The starting design is a 94-residue minibinder against ferrous iron transport protein A from Bacillales. All structures and effects on binding described here are inferred by computation, not observed in experiments.

Target sequence: MGRYSIPLSKCTSGDNVEVIEIAVEGVLRRRLLDLGFVKGAKVDVLQKSPLGDPVAYRVKGTIIALRQEESSKIFVTKCEEKRNDHI

Starting design: SFYLQKELVNFMKDLGKKYGKKKMAAVLRQVLKKMKNKILGIEFLGDEEEEDPTEEEVKQKFRDRVFLLGVIAKEYPQYFDELKKEILEEVKLQ

Predicted complex (target, then binder):
Amino acid sequence: MGRYSIPLSKCTSGDNVEVIEIAVEGVLRRRLLDLGFVKGAKVDVLQKSPLGDPVAYRVKGTIIALRQEESSKIFVTKCEEKRNDHI
Amino acid sequence: SFYLQKELVNFMKDLGKKYGKKKMAAVLRQVLKKMKNKILGIEFLGDEEEEDPTEEEVKQKFRDRVFLLGVIAKEYPQYFDELKKEILEEVKLQ
């Protein structure tokens, strides 16, 4: 089974995801990296605004609101921590 | 908690009706900045400055800031009373 990713913007509240790639450019890219949006980072999708945008996320203990313009350029894979990660 | 989130959101919306969304957008921006200094790990990317916002941009900023403060109240319920106090104090300053 090959590894694949989806845009963070397609995730829903309650999802736990892992960052695969950040295609955001410029100053916003640097800000996201400084806040911990790096490859391998765990992101929790907290809540979508009633109008659908922005969405609140948690990464490295920080709550960050992103608009779809930014989150559509952050690619993630879903983690299902309750599923079967027990050893 | 969900109930504290709803209560704070309604409180801020009522103030928006009373004082106008332009003033309240600025008030809520300052409260977010102040709470960032008290509750580590709060960030709203791209919510830095407004030089000459259109009416629709003002409305969007107000809605966005209401949303984020509501999420903060849910995630940090111990700060609910302080959030409400800070909003009211900032209204008086502006």
């Amino acid at each position: 089974m090959g590894r694949y990713s989806i845009p963070l913007s397609k995730c829903t509240s309650g999802d736990n995801v892992e960052v695969i790639e950040i295609a955001v450019e410029g100053v916003l890219r640097r800000r996201l990296l400084d806040l911990g949006f790096v490859k391998g980072a765990k992101v929790d999708v907290l809540q979508k605004s009633p109008l659908g945008d922005p969405v609140a996320y948690r990464v490295k203990g920080t709550i960050i609101a992103l608009r779809q313009e930014e989150s559509s350029k952050i690619f993630v894979t879903k983690c299902e921590e309750k599923r079967n990660d027990h050893i | 908690s969900f109930y504290l989130q709803k209560e704070l959101v309604n409180f801020m919306k009522d103030l928006g009706k009373k004082y106008g969304k332009k003033k309240m957008a600025a008030v809520l921006r300052q409260v977010l900045k102040k709470m960032k200094n008290k509750i580590l790990g709060i960030e709203f990317l791209g919510d830095e400055e407004e030089e000459d916002p259109t009416e629709e941009e003002v409305k969007q900023k107000f809605r966005d800031r209401v949303f984020l403060l509501g999420v903060i109240a849910k995630e940090y319920p111990q700060y609910f009373d302080e959030l409400k106090k800070e909003i009211l104090e900032e209204v008086k300053l502006q």

The binder's strand 1 and the preceding loop make backbone hydrogen bonds with target Ile63, while binder Leu45 rests among target leucines. Helix 3 lies across the target's sheet, presenting Phe67, Leu68 and Val71 between two salt bridges. Each trial modifies the best design so far, called the parent.

## Trial 1

Binder Tyr76, in the loop after helix 3, leans on target Ile63. What does Y76K do?

It is predicted to strengthen binding, and the variant becomes the parent. Lys76 still touches Ile63. Elsewhere, binder Leu45 gains a backbone hydrogen bond to target Ala65 and strand 1 packs more extensively, though binder Glu48 loses its salt bridge to target Arg31. Better seating of the strand may explain the gain.

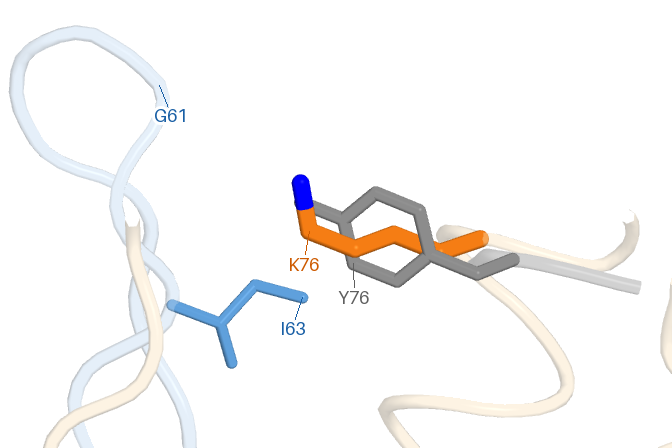
Y76K beside target Gly61 and Ile63, with the old side chain gray, the new one orange and target residues blue. Throughout, dashed lines are the polar contacts of just the one model drawn; a bond that most other predictions lack is treated as absent in the text.

## Trial 2

Binder Leu45, a loop residue, contacts target Leu28, Arg31, Leu32, Leu35 and Leu66. How does L45F fare?

Predicted affinity is about the same, so the parent stays. Phe45 trades target Leu28 for Glu70 and keeps the backbone bond to Ala65, suggesting that this patch accepts different hydrophobic shapes.

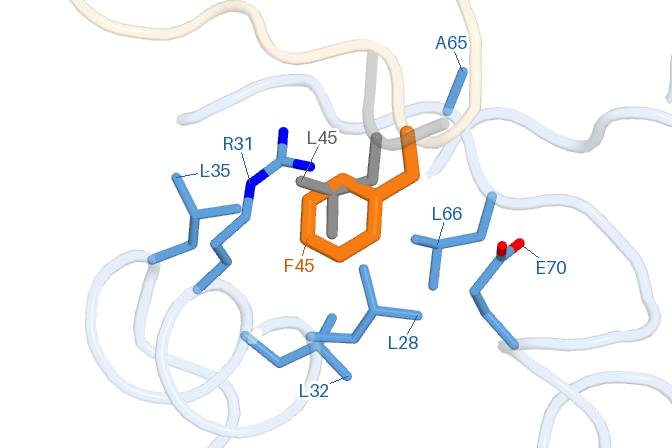
L45F among target Leu28, Arg31, Leu32, Leu35, Leu66 and Glu70.

## Trial 3

Binder Lys76 rests against target Ile63. What follows from K76L?

Predicted binding hardly changes, and Lys76 remains. Leucine also reaches Ile63, so the earlier gain probably owes more to replacing tyrosine than to adding a positive charge.

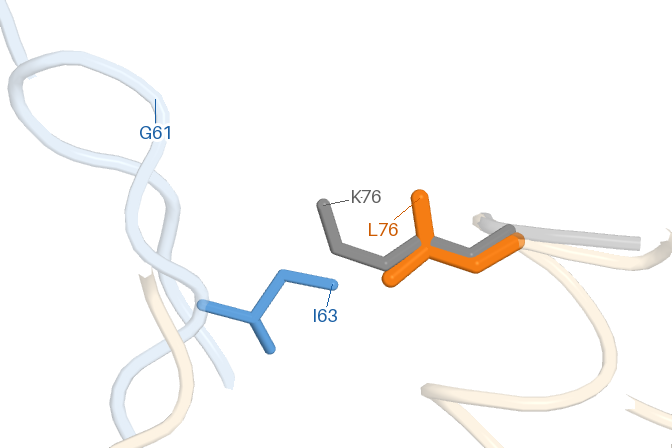
K76L near target Gly61 and Ile63.

## Trial 4

Binder loop residue Gly41 makes a backbone bond with target Ile63. In helix 3, Ile72 grazes that same residue, while Glu75 touches target Leu46 and Ile63 and pairs with Arg58. What happens with G41Y+I72E+E75W?

Predicted affinity is far lower, and the set is dropped. The binder cannot be placed reliably on the target, so no contacts explain the result. Crowding from the rings or a poorly placed charge could contribute, but no substitution can be singled out.

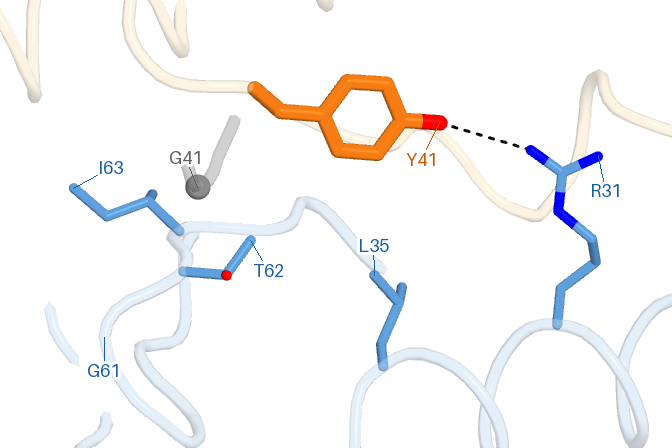
G41Y with target Arg31, Leu35, Gly61, Thr62 and Ile63.

## Trial 5

Leu68, in the binder's helix 3, touches target Ala65. Does L68I make a difference?

It leaves predicted affinity essentially level and is not kept. Ile68 still meets Ala65, although binder Leu45 loses touch with target Leu28. The two equally sized side chains seem to do much the same job.

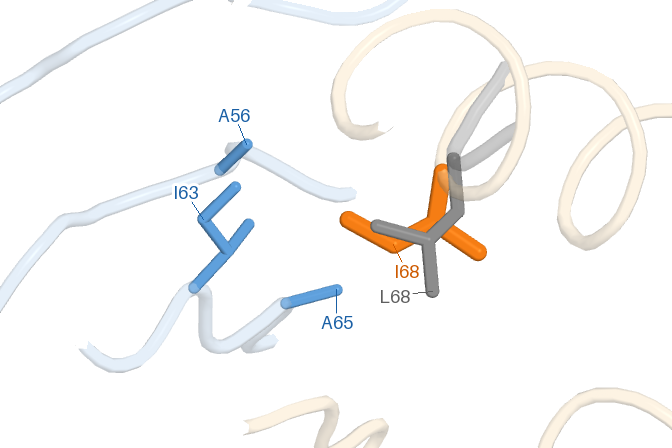
L68I facing target Ala56, Ile63 and Ala65.

## Trial 6

Binder Leu45 occupies the leucine patch. In helix 3, Asp64 touches target Pro54 and pairs with Arg67, while Phe67 covers target Gln47 to Ser49 and Pro54 to Ala56. What is the effect of L45I+D64E+F67H?

The combination is predicted to weaken binding greatly and is discarded. Ile45 stays at the patch and Glu64 keeps the salt bridge. His67 hydrogen-bonds to the target backbone at Gln47 and Ser49 but leaves Pro54 to Ala56. That lost packing is a plausible cause, though this trial does not isolate it.

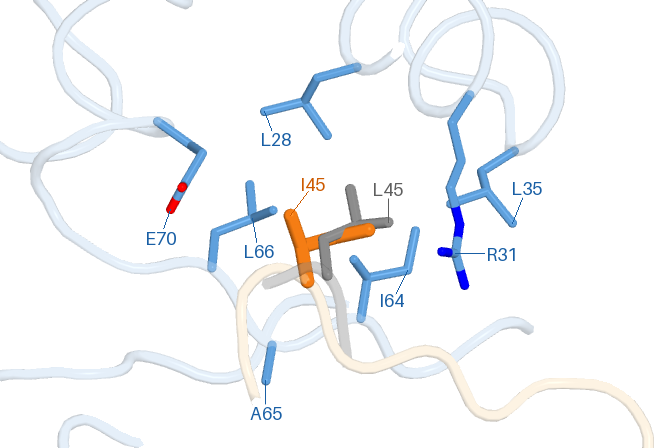
L45I among target Leu28, Arg31, Leu35, Leu66 and Glu70.

## Trial 7

Val71, in the binder's helix 3, sits against target Gln47 and Ala56. How does V71Q compare?

Predicted affinity is lower, so valine stays. Gln71 keeps both neighbours and hydrogen-bonds to Gln47, while binder Lys76 leaves target Ile63 for the backbone of Gly61. The new bonds may not repay the cost of taking a polar amide out of water.

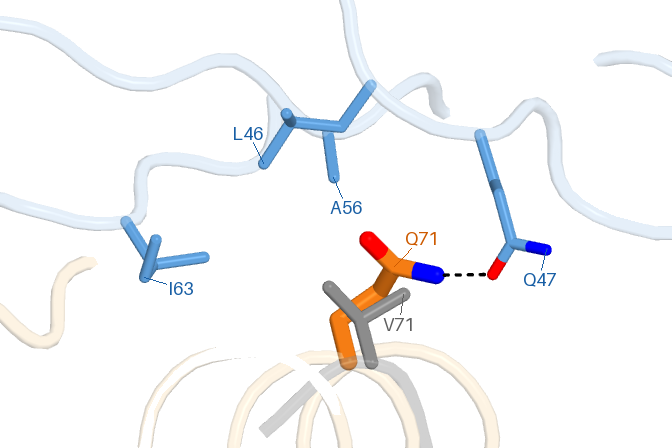
V71Q beside target Leu46, Gln47, Ala56 and Ile63.

## Trial 8

Phe44, on the binder's strand 1, contacts target Pro54, Ala65 and Arg67. What comes of F44V?

Little changes in predicted binding, and the parent is retained. Val44 has no lasting target contact, and binder residues 43 and 45 lose their backbone bonds to target Ala65. The contacts do not explain why these losses are tolerated.

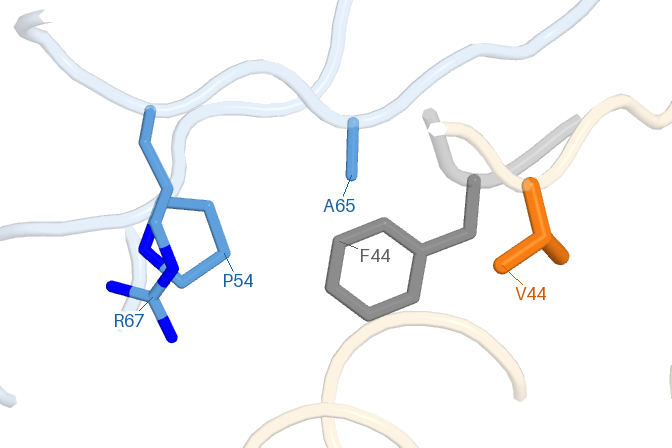
F44V with target Pro54, Ala65 and Arg67.

## Trial 9

Binder Phe67 spans target Gln47 to Ser49 and Pro54 to Ala56. What does adding a hydroxyl through F67Y do?

It is predicted to impair binding and is not carried forward. Tyr67 hydrogen-bonds to the target backbone at Gln47 and Ala56 but loses packing against Val55 and Ala56. Accommodating the hydroxyl probably shifts the ring off this nonpolar surface.

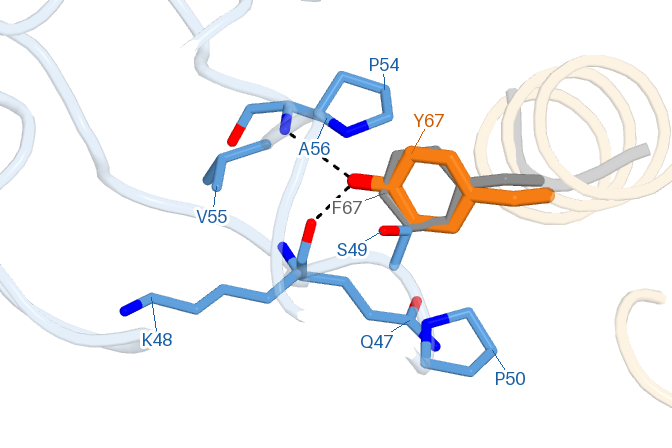
F67Y against target Gln47 to Pro50 and Pro54 to Ala56.

## Trial 10

Binder Leu68 contacts target Ala65. Where does L68F leave the design?

Predicted affinity is higher, making this the new parent. Phe68 reaches target Ile63 and Ile64 as well as Ala65, though binder Glu43 loses contact with Ile64. The broad ring likely covers the hydrophobic strand more fully than leucine or isoleucine can.

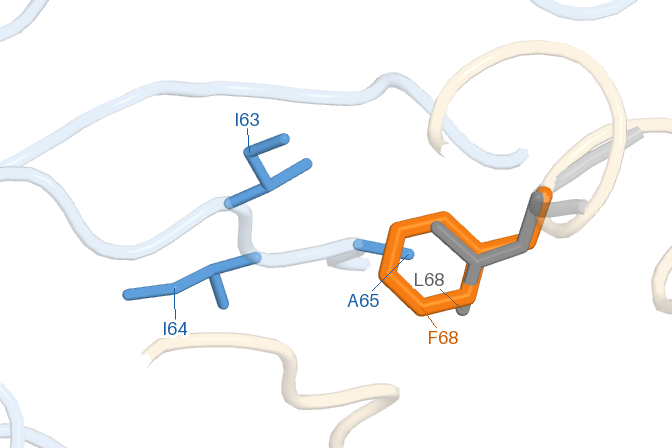
L68F over target Ile63, Ile64 and Ala65.

## Trial 11

The ring of binder Phe67 lies between the target segments around Lys48 and Val55. What is the result of F67N?

Predicted affinity is much lower, and Phe67 stays. Asn67 meets only target Asp53, bonding to its backbone, and binder Asp64, Phe68 and Val71 all lose some packing. A small polar residue apparently cannot hold helix 3 as snugly.

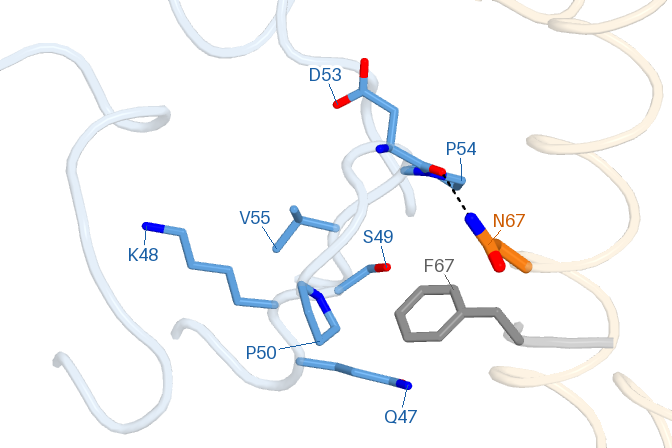
F67N with target Gln47 to Pro50 and Asp53 to Val55.

## Trial 12

Binder Phe68 covers target Ile63, Ile64 and Ala65. How does the design respond to F68P?

The substitution is predicted to weaken binding severely and is rejected. Pro68 makes no consistent target contact, and binder Leu45 loses its backbone bond to target Ala65. Besides removing the ring, proline lacks a backbone amide hydrogen and may distort helix 3.

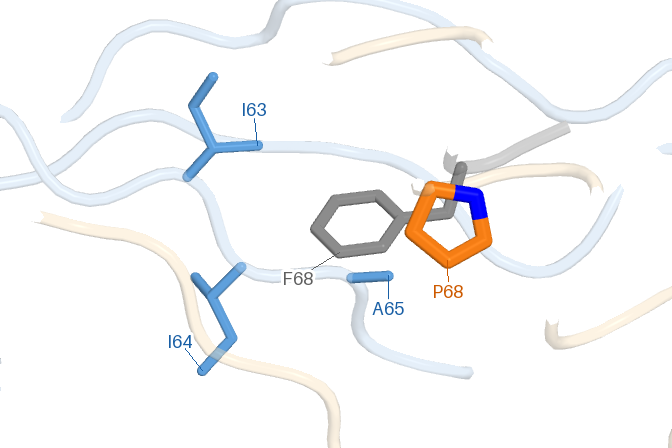
F68P opposite target Ile63, Ile64 and Ala65.

## Trial 13

Binder Phe67 contacts target Gln47 to Ser49 and Pro54 to Ala56. What about F67I?

Predicted affinity falls steeply, so the parent stands. Ile67 reaches only target Ser49. Hydrophobicity alone seems insufficient at a site that suits the reach and flatness of a phenyl ring.

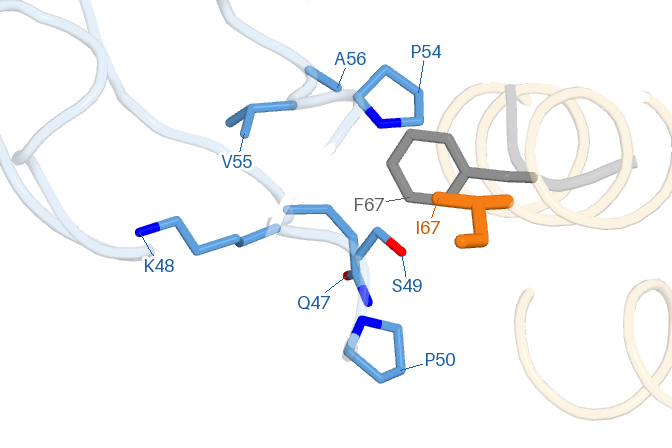
F67I beside target Gln47 to Pro50 and Pro54 to Ala56.

## Trial 14

Glu43, on the binder's strand 1, forms a salt bridge with target Arg31, touches Leu35 and makes backbone bonds with Ile63 and Ala65. What does E43A change?

Predicted affinity holds roughly steady, and Glu43 is retained. Alanine loses the salt bridge but preserves the other contacts, suggesting that this position works largely through its backbone.

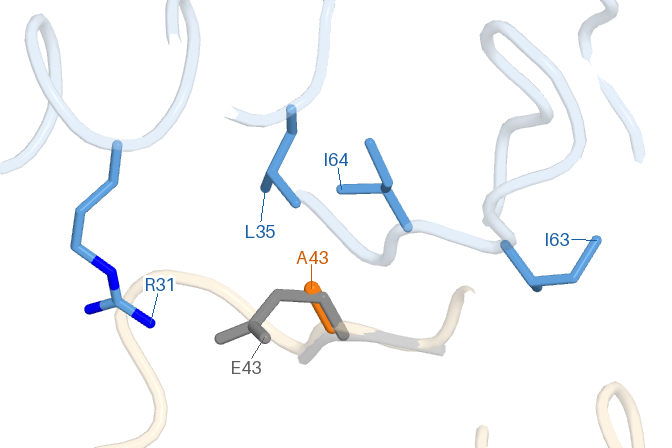
E43A near target Arg31, Leu35, Ile63 and Ile64.

## Trial 15

Binder Phe68 covers target Ile63 to Ala65. Binder Glu75 and Lys76 also touch Ile63, and Glu75 reaches target Leu46 and Arg58. How does F68G+E75D+K76R perform?

Together these are predicted to impair binding greatly, and none is kept. Gly68 has no stable target contact, Asp75 keeps the Arg58 salt bridge but loses Leu46, and Arg76 only brushes target Gly61 and Ile63. Losing the ring is a likely contributor, but the effects cannot be separated.

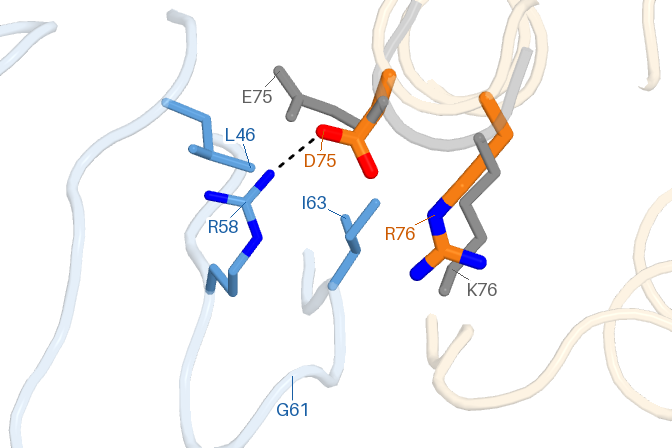
E75D and K76R with target Leu46, Arg58, Gly61 and Ile63.

## Trial 16

Binder Asp64 touches target Pro54 and forms a salt bridge with Arg67. What happens with D64M?

Binding is predicted to weaken, so aspartate stays. Met64 touches both target residues but cannot pair with the charge, and binder Phe44 loses contact with Arg67. An acidic group therefore appears useful here.

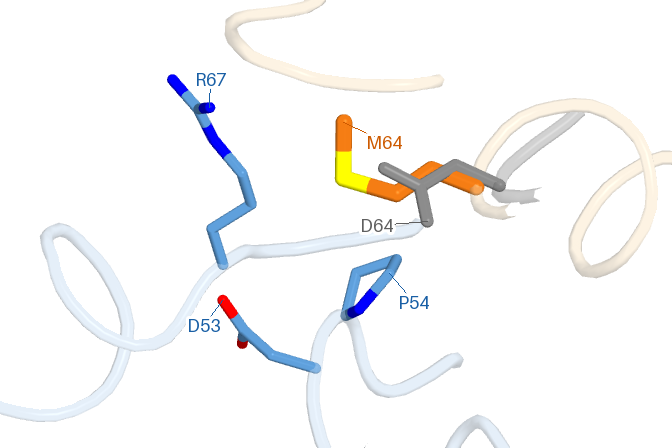
D64M beside target Asp53, Pro54 and Arg67.

## Trial 17

Binder Phe11 in helix 1 and Ile39 in a loop have no regular target contacts, while Leu45 meets target Arg31, Leu32, Leu35 and Leu66. What does F11L+I39G+L45I do?

It is predicted to improve binding, and all three substitutions enter the parent. Ile45 exchanges target Leu32 and Leu35 for Leu28 and Glu70. Binder Glu43 now touches target Ile64, binder Phe68 reaches target Ala56, and binder Lys76 bonds to the backbone of target Gly61. The binder may settle more closely, but no single substitution earns the credit.

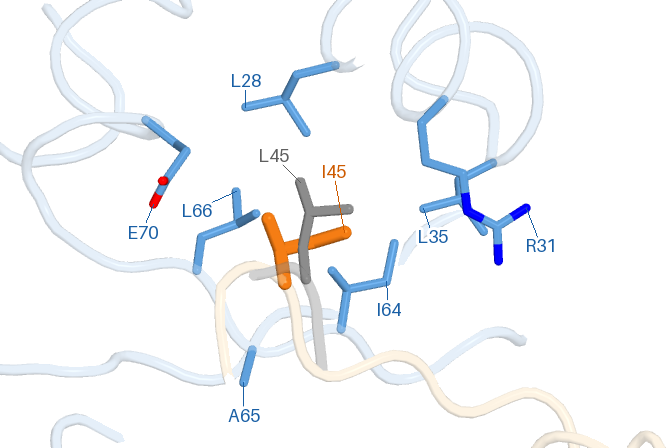
L45I with target Leu28, Arg31, Leu35, Ile64 to Leu66 and Glu70.

## Trial 18

Binder Glu75 lies against target Leu46 and Ile63 and pairs with Arg58. What follows from E75Q?

There is no clear change in predicted affinity, and Glu75 stays. Gln75 keeps the packing and hydrogen-bonds to Arg58, although binder Phe68 loses target Ala56. A neutral polar partner seems adequate for this arginine.

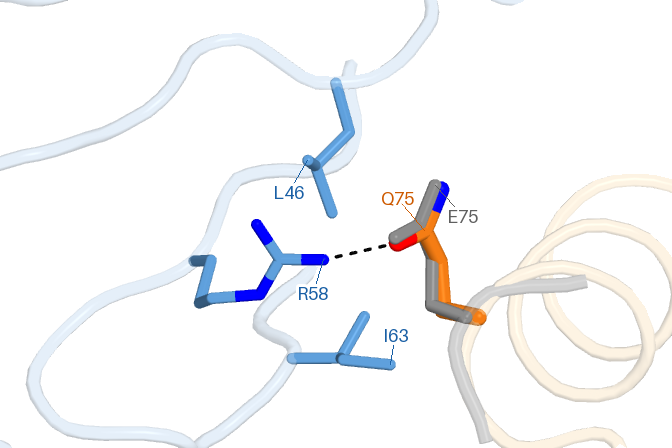
E75Q near target Leu46, Arg58 and Ile63.

## The resulting design

The best design overall comes from trial 17 and carries F11L+I39G+L45I+L68F+Y76K. Its predicted affinity is far higher than that of the starting design, and its interface is modelled with confidence.

Final design: SFYLQKELVNLMKDLGKKYGKKKMAAVLRQVLKKMKNKGLGIEFIGDEEEEDPTEEEVKQKFRDRVFFLGVIAKEKPQYFDELKKEILEEVKLQ

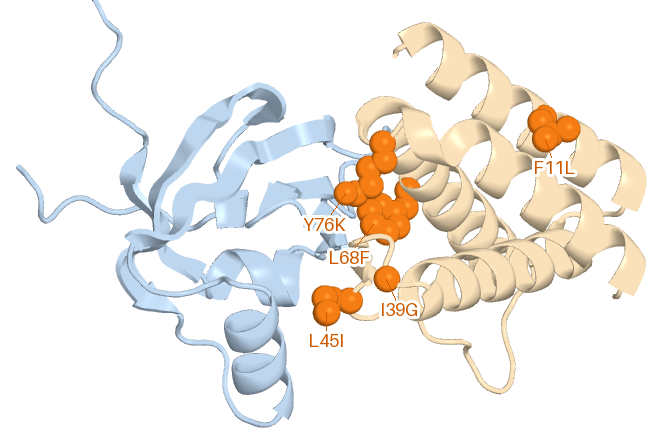
The final complex, with the target pale blue, the binder pale orange and side chains that differ from the start as orange spheres.

## What this target wants

The predictions favor a hydrophobic helix face over the target's sheet, next to a binder strand whose backbone pairs with target Ile63 and Ala65. Binder position 67 does best with phenylalanine, fitted between target Gln47 to Ser49 and Pro54 to Ala56. Position 68 also prefers phenylalanine, covering target Ile63 to Ala65, and position 71 prefers valine to glutamine.

Around this core, the predictions favor an acidic residue at binder position 64, facing target Arg67, and accept several hydrophobic shapes at 45. Lysine or leucine serves at 76. The charges at 43 and 75 and the ring at 44 each appear dispensable when changed alone.

The changes to avoid, by these predictions, are smaller or more polar residues at 67, proline at 68, and any exchange of the core's nonpolar packing for extra hydrogen bonds.